# Substitutions in a minibinder against FliS

The target is the flagellar export chaperone FliS from Acidobacteriota.

Target sequence: MAYTNSYLEHEVLGATRVELVKILYRSAIEAIAHARRHLKNGEIRERSRQISKAWDILAELNRSLDHMQAGELARSLCELYVYLQNRLLEANAAQSDEPLAEAELLLNTLAEAWNQLPDIDCTY

Starting binder: MSILSEFTQLFMEAFKEASRRISKAVKEAEKAMKDDDDDGDSDKKRKKAIKALAKALKELADAMKDIAKFVEDQ

Here is the predicted structure of the unmutated complex.
């Protein structure tokens, strides 16, 4: 699903490229945290909705890598995002928390990297 | 050579090493996931690969922090 154009247009108009990446990471981490809560509560439809949201955000992050000039990092992040997308699908299919916990940990760790760069474009 | 050019070179070198470690750890995690036979060795291998991946990402975060301090000090 293309996440709503109005949301992305609003955030893009008011944010730098690094700020957009930070917003996407935060949104994906929140979706995964919500999915973990819904899994614990047996709320299957909402769990699946949140997993799909996180999956779509990872796809958007992957598309944003086309602008990175550090090609090896872009390729490595692409591999990481695809790995996480597959773990999210596995969590949904197996109704399992472990892949969600893994994705939350890794995204939080990488978000710390972006949060150290207040004015640096991630494409360098 | 300007200070900005020096910074760019340091930035690219740090990212190259981090990229190598991330790619290696992701491939190890993918291999462990595909070998999802449920014996104790397979589970240990996956958890070890995830720990290595988290460590590589933290080293990237630390490198970015050092670079941000260098820029701030200019």

All structures and binding outcomes here are computed predictions, untested by experiment.

## Around target Tyr83 and Ala113

Trial 1 makes S19G and R46H in the starting binder. Ser19 rests against target Glu72 and Leu73, while Arg46 pairs with target Glu98 but lies near the like-charged Arg87. Predicted affinity increases sharply, and this becomes the current lead. Gly19 keeps a backbone hydrogen bond to target Ser76, and His46 hydrogen-bonds to target Arg87 and Glu102. Relief of charge repulsion may help, though neither substitution is tested alone.

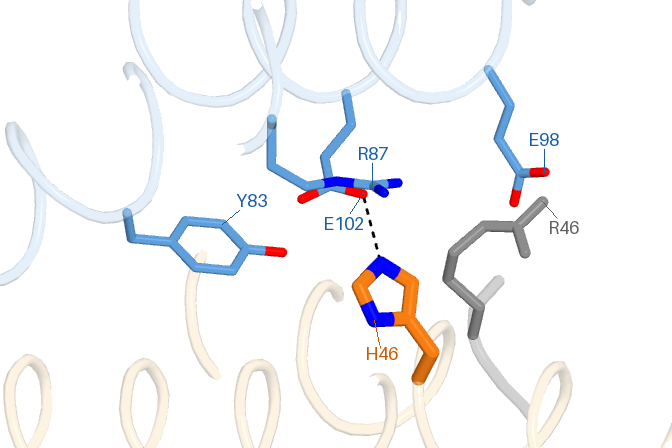
R46H near target Tyr83, Arg87, Glu98 and Glu102, with the old side chain gray, the new one orange and target residues blue. Throughout, dashed lines are the polar contacts of just the one model drawn; only those that persist from model to model count as bonds in the text.

Trial 2 combines A29N, beside target Tyr83, with M64T, where methionine touches target Ala113, Trp114, Gln116 and Leu117. The variant ranks far lower. The model cannot place it reliably, perhaps because both sites favor nonpolar side chains.

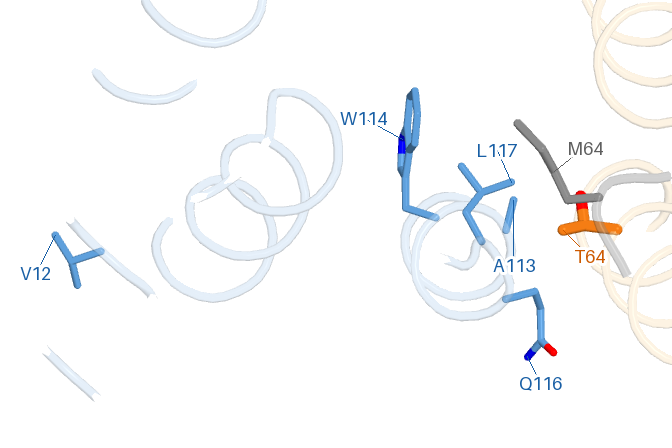
M64T beside target Ala113, Trp114, Gln116 and Leu117.

In trial 3, H46Q replaces the histidine bonded to target Arg87 and Glu102. By the model, binding is much less likely, and no dependable pose emerges. Glutamine can also form hydrogen bonds, so the ring's shape may matter.

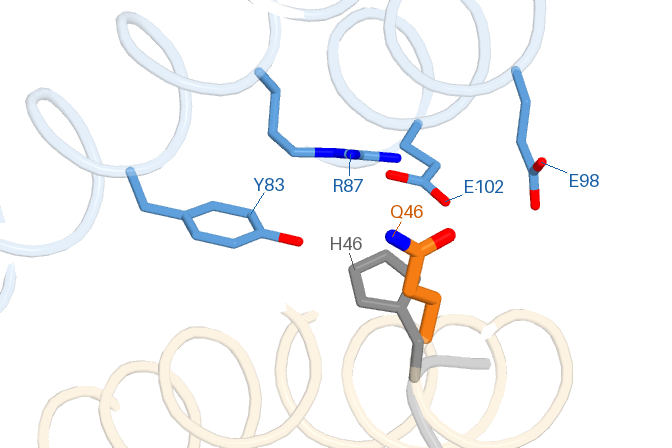
H46Q near target Tyr83, Arg87, Glu98 and Glu102.

## Target Leu106 and the surrounding face

Trial 4 applies I50L to a residue lying against target Tyr83, Glu102 and Leu106. Predicted affinity decreases steeply. Leu50 loses the Tyr83 contact, suggesting that isoleucine's branching fits better in this version of the binder.

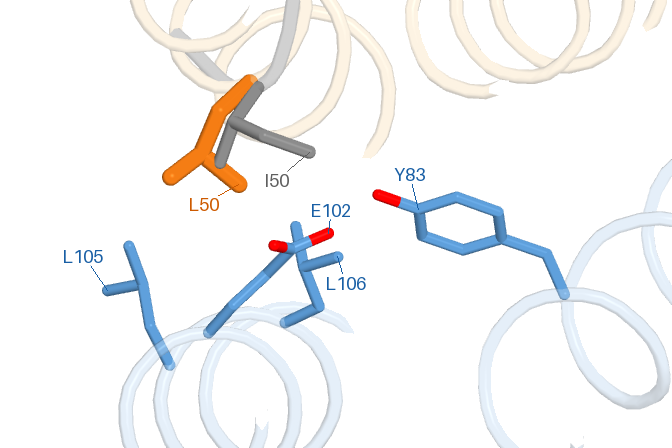
I50L among target Tyr83, Glu102 and Leu106.

Trial 5 pairs F15Y with L53M. Phe15 touches target Leu73, and Leu53 spans target Leu80 and Leu106. The pair ranks far below the current lead. Tyr15 keeps its partner, but Met53 loses target Leu80 and binder Met64 loses target Trp114, so looser hydrophobic packing is a plausible cause.

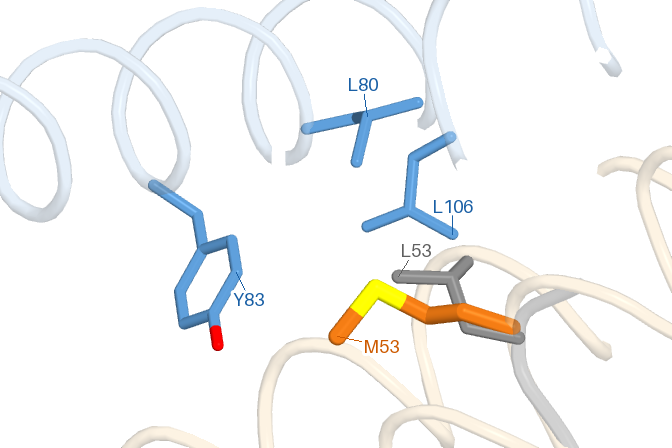
L53M beside target Leu80, Tyr83 and Leu106.

Trial 6 makes F15Q, next to target Leu73, and L57Y, where leucine nestles among target Leu80, Leu106, Thr109 and Leu110. Predicted affinity falls greatly, and the pose is uncertain. Tyrosine may be too bulky here, although Gln15 could also contribute.

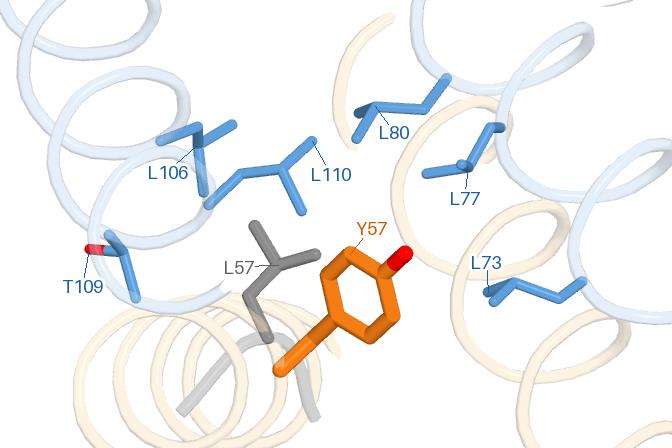
L57Y laid onto the earlier design's pose, near target Leu80, Leu106, Thr109 and Leu110.

Trial 7 brings K47E, M64A and K65L. Lys47 grazes target Glu98, Met64 covers the patch around target Ala113, and Lys65 leans on target Gln116. The model finds this variant far less likely to bind and gives no trustworthy placement. Lost packing at position 64, or added negative charge near Glu98, could be responsible.

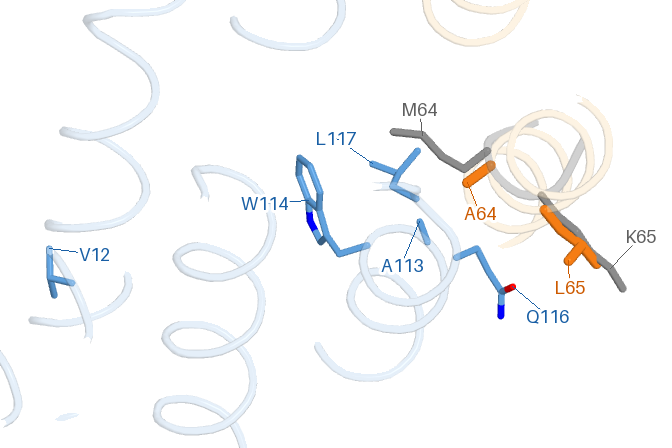
M64A and K65L near target Ala113, Trp114, Gln116 and Leu117.

Trial 8 tests H46W at the binder's link to target Arg87 and Glu102. It ranks much lower. No reliable complex is predicted, possibly because the larger ring cannot fit this polar site.

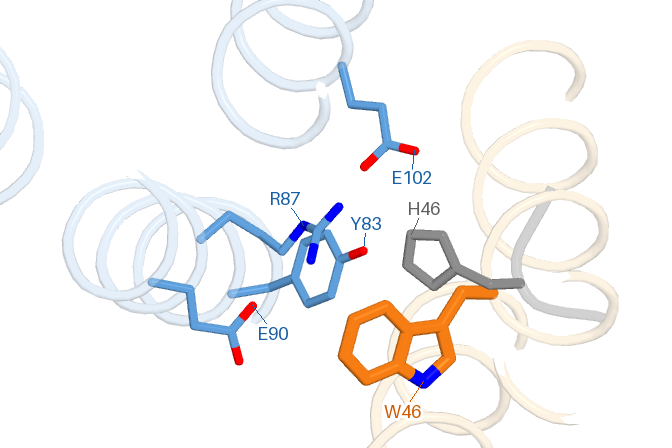
H46W near target Tyr83, Arg87 and Glu102.

In trial 9, L57A changes the leucine contacting target Leu80, Leu106, Thr109 and Leu110. A large decrease in predicted affinity follows. Ala57 reaches only Thr109 and Leu110, and binder Lys58 loses a salt bridge to target Glu112. Alanine probably leaves a hydrophobic hollow unfilled.

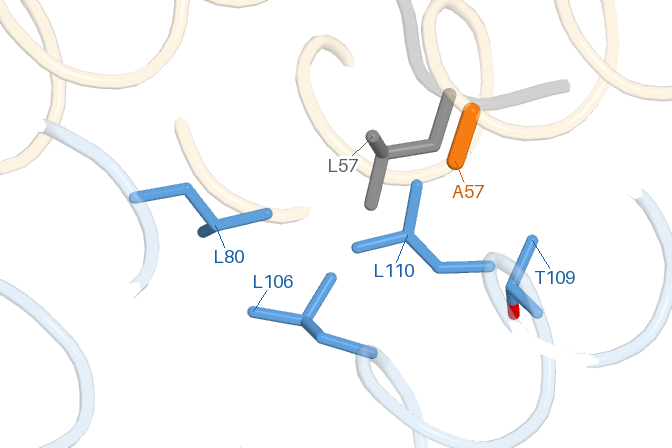
L57A among target Leu80, Leu106, Thr109 and Leu110.

## The periphery and the region of target Glu102

Trial 10 makes L4R in the binder's first helix, where Leu4 has no persistent target contact. Predicted affinity increases, making this the current lead. Arg4 has no persistent contact either, so the contacts do not explain the gain.

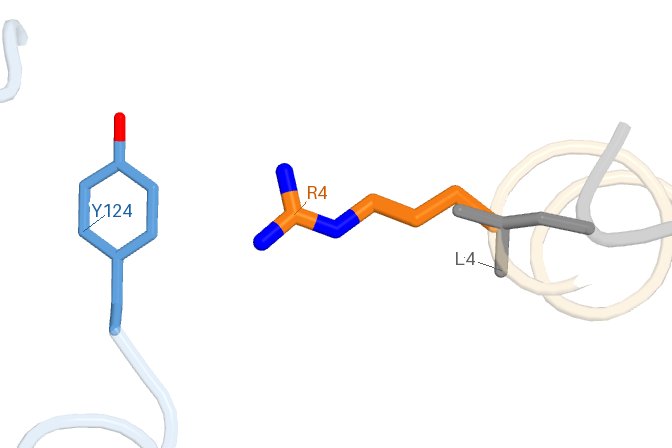
L4R with target Tyr124, the old binder laid onto the new pose.

Trial 11 joins D35A, in a loop without stable target contacts, to H46K, where histidine now bonds to target Glu102. The result ranks far lower. Neither new residue holds a target contact, and binder Ile50 loses target Leu106. Flexible, charged lysine seems unable to stand in for histidine, though D35A may share the blame.

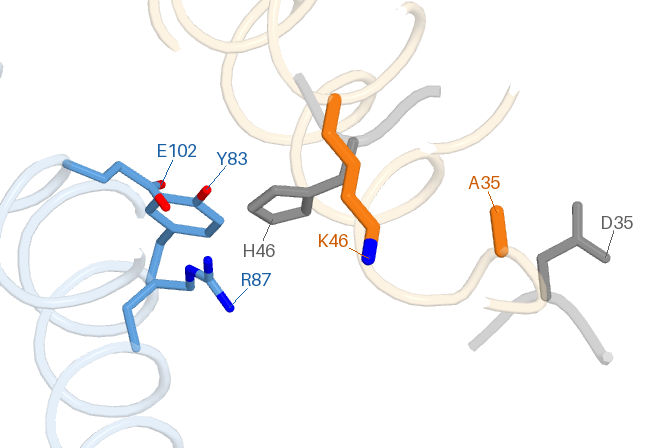
H46K and D35A with target Tyr83, Arg87 and Glu102.

Trial 12 makes F15K and I50Q. Phe15 now just brushes target Leu73, while Ile50 sits against target Tyr83, Glu102 and Leu106. Binding becomes much less likely, by the model. The pose is unresolved, perhaps because polar groups replace hydrophobic ones on both helices.

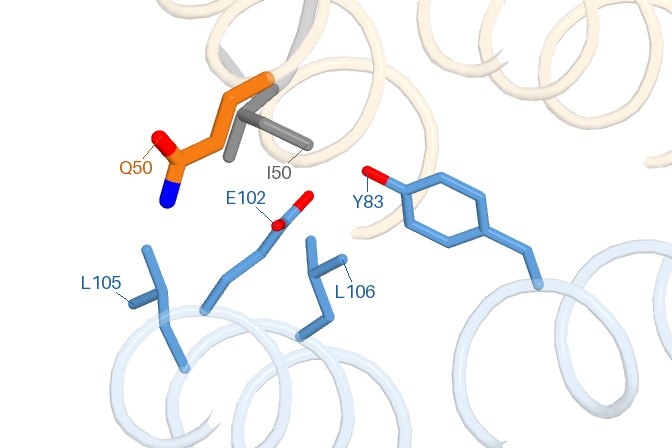
I50Q among target Tyr83, Glu102 and Leu106.

Trial 13 combines F15L, A29M and A54F. Phe15 skims target Leu73, Ala29 meets target Tyr83, and Ala54 lightly touches target Leu106 and Thr109. Predicted affinity decreases sharply. The new residues contact Leu73, Tyr83 and Thr109 respectively, but binder Ile50 loses target Tyr83 and Leu106, and binder Leu53 loses target Leu80. The added bulk may prop the surfaces apart.

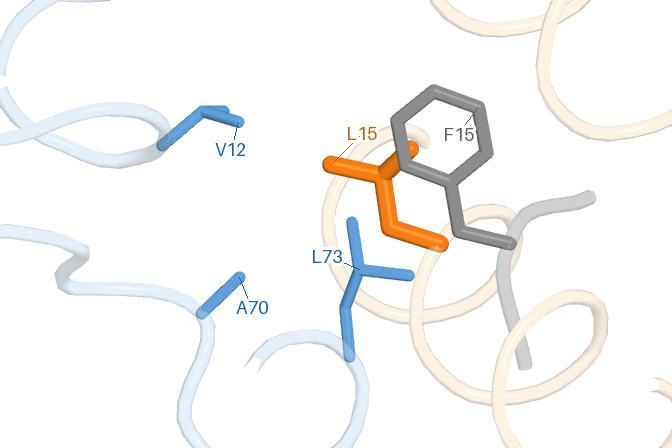
F15L near target Val12, Ala70 and Leu73.

## Target Glu112 to Leu117, and the Tyr83 flank

Trial 14 tries M64F, where methionine currently touches target Ala113 and Leu117. The ranking is essentially unchanged, so Met64 stays. Phe64 also reaches target Trp114 and Gln116, suggesting that either large hydrophobic residue covers this patch adequately.

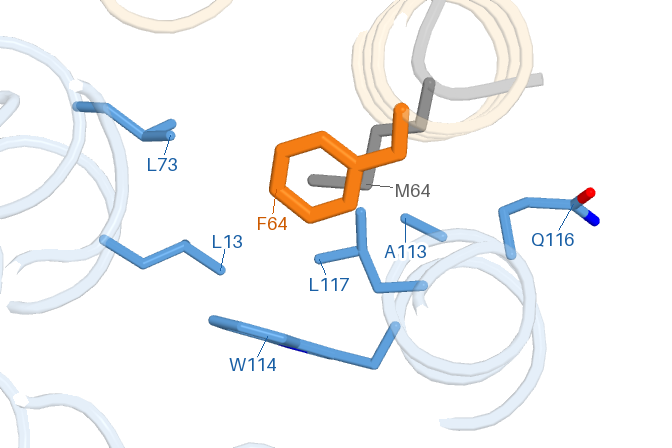
M64F beside target Ala113, Trp114, Gln116 and Leu117.

Trial 15 introduces M33L, A61K and I67Y. Met33 lies on target Tyr83 and Arg87, Ala61 meets target Glu112 and Ala113, and Ile67 has no lasting contact. The variant ranks higher and becomes the current lead. Leu33 keeps the same partners, Lys61 adds packing against target Gln116 and a salt bridge to Glu112, and Tyr67 grazes target Leu117. The charge pair is a plausible contributor, but its effect is not isolated.

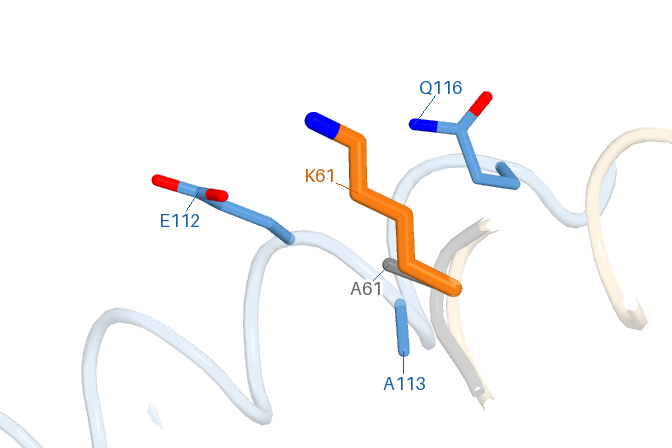
A61K beside target Glu112, Ala113 and Gln116.

Trial 16 makes M1N, K16D and I50L. Met1 has no stable contact, Lys16 touches target Glu72, and Ile50 meets target Tyr83, Glu102 and Leu106. Predicted affinity holds about level, and the current lead stands. Asn1 stays unengaged and Leu50 keeps only Glu102, while Asp16 touches target Ala70 and hydrogen-bonds to the backbone of target Glu72 and Leu73. These bonds may offset the cost that I50L carries alone in trial 4.

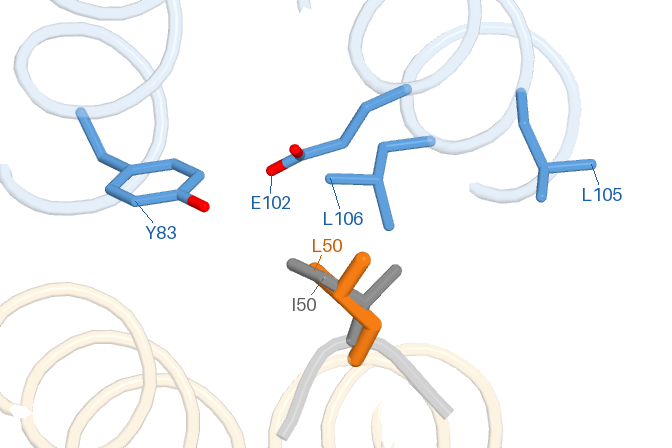
I50L near target Tyr83, Glu102, Leu105 and Leu106.

Trial 17 pairs E30Q, against target Tyr83, with E72R, at a binder position lacking steady contacts. It ranks about the same and is not kept. Gln30 still rests on Tyr83 and binder Arg72 finds no partner, so charge seems to matter little at these positions.

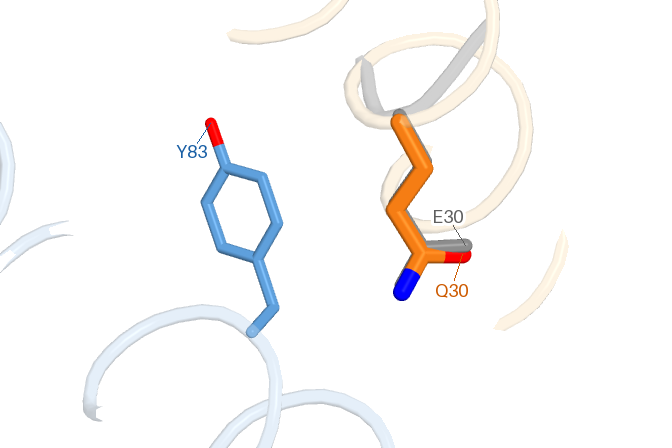
E30Q beside target Tyr83.

## The whole interface

The best design comes from trial 15. It carries L4R, S19G, M33L, R46H, A61K and I67Y, and its predicted affinity is far above that of the start.

Final binder: MSIRSEFTQLFMEAFKEAGRRISKAVKEAEKALKDDDDDGDSDKKHKKAIKALAKALKELKDAMKDYAKFVEDQ

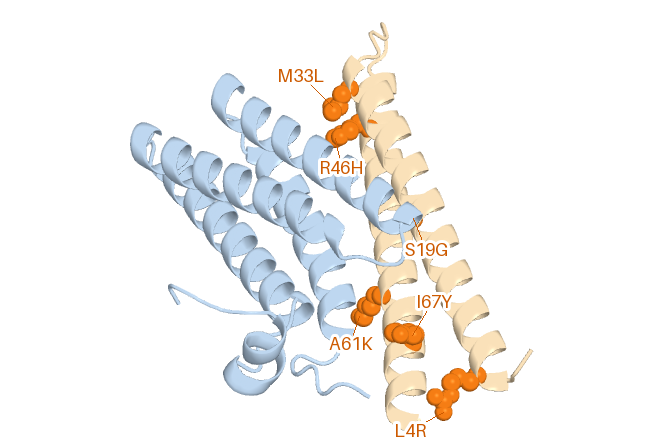
The final complex, with the target pale blue, the binder pale orange and side chains that differ from the start as orange spheres.

The predictions favor a hydrophobic core of binder Ile50, Leu53 and Leu57 against target Leu80, Tyr83, Leu106 and Leu110. Binder Ile22, Val26, Ala29 and Leu33 add packing from the first helix, and binder Leu60 spans target Leu73 and Ala113. Position 64 suits a large hydrophobic residue, either methionine or phenylalanine.

Around that core, the model prefers histidine at binder position 46, within hydrogen-bonding reach of target Glu102. Binder Gly19 by target Ser76 and binder Lys61 opposite target Glu112 both belong to favorable combinations, and binder Arg4 helps for no evident reason.

The predictions argue against glutamine or tryptophan at 46, alanine at 57, and leucine at 50 on its own. With less certainty, because these substitutions come in groups, they also disfavor lysine at 46, polar residues at hydrophobic contacts, and extra bulk at 29, 54 or 57.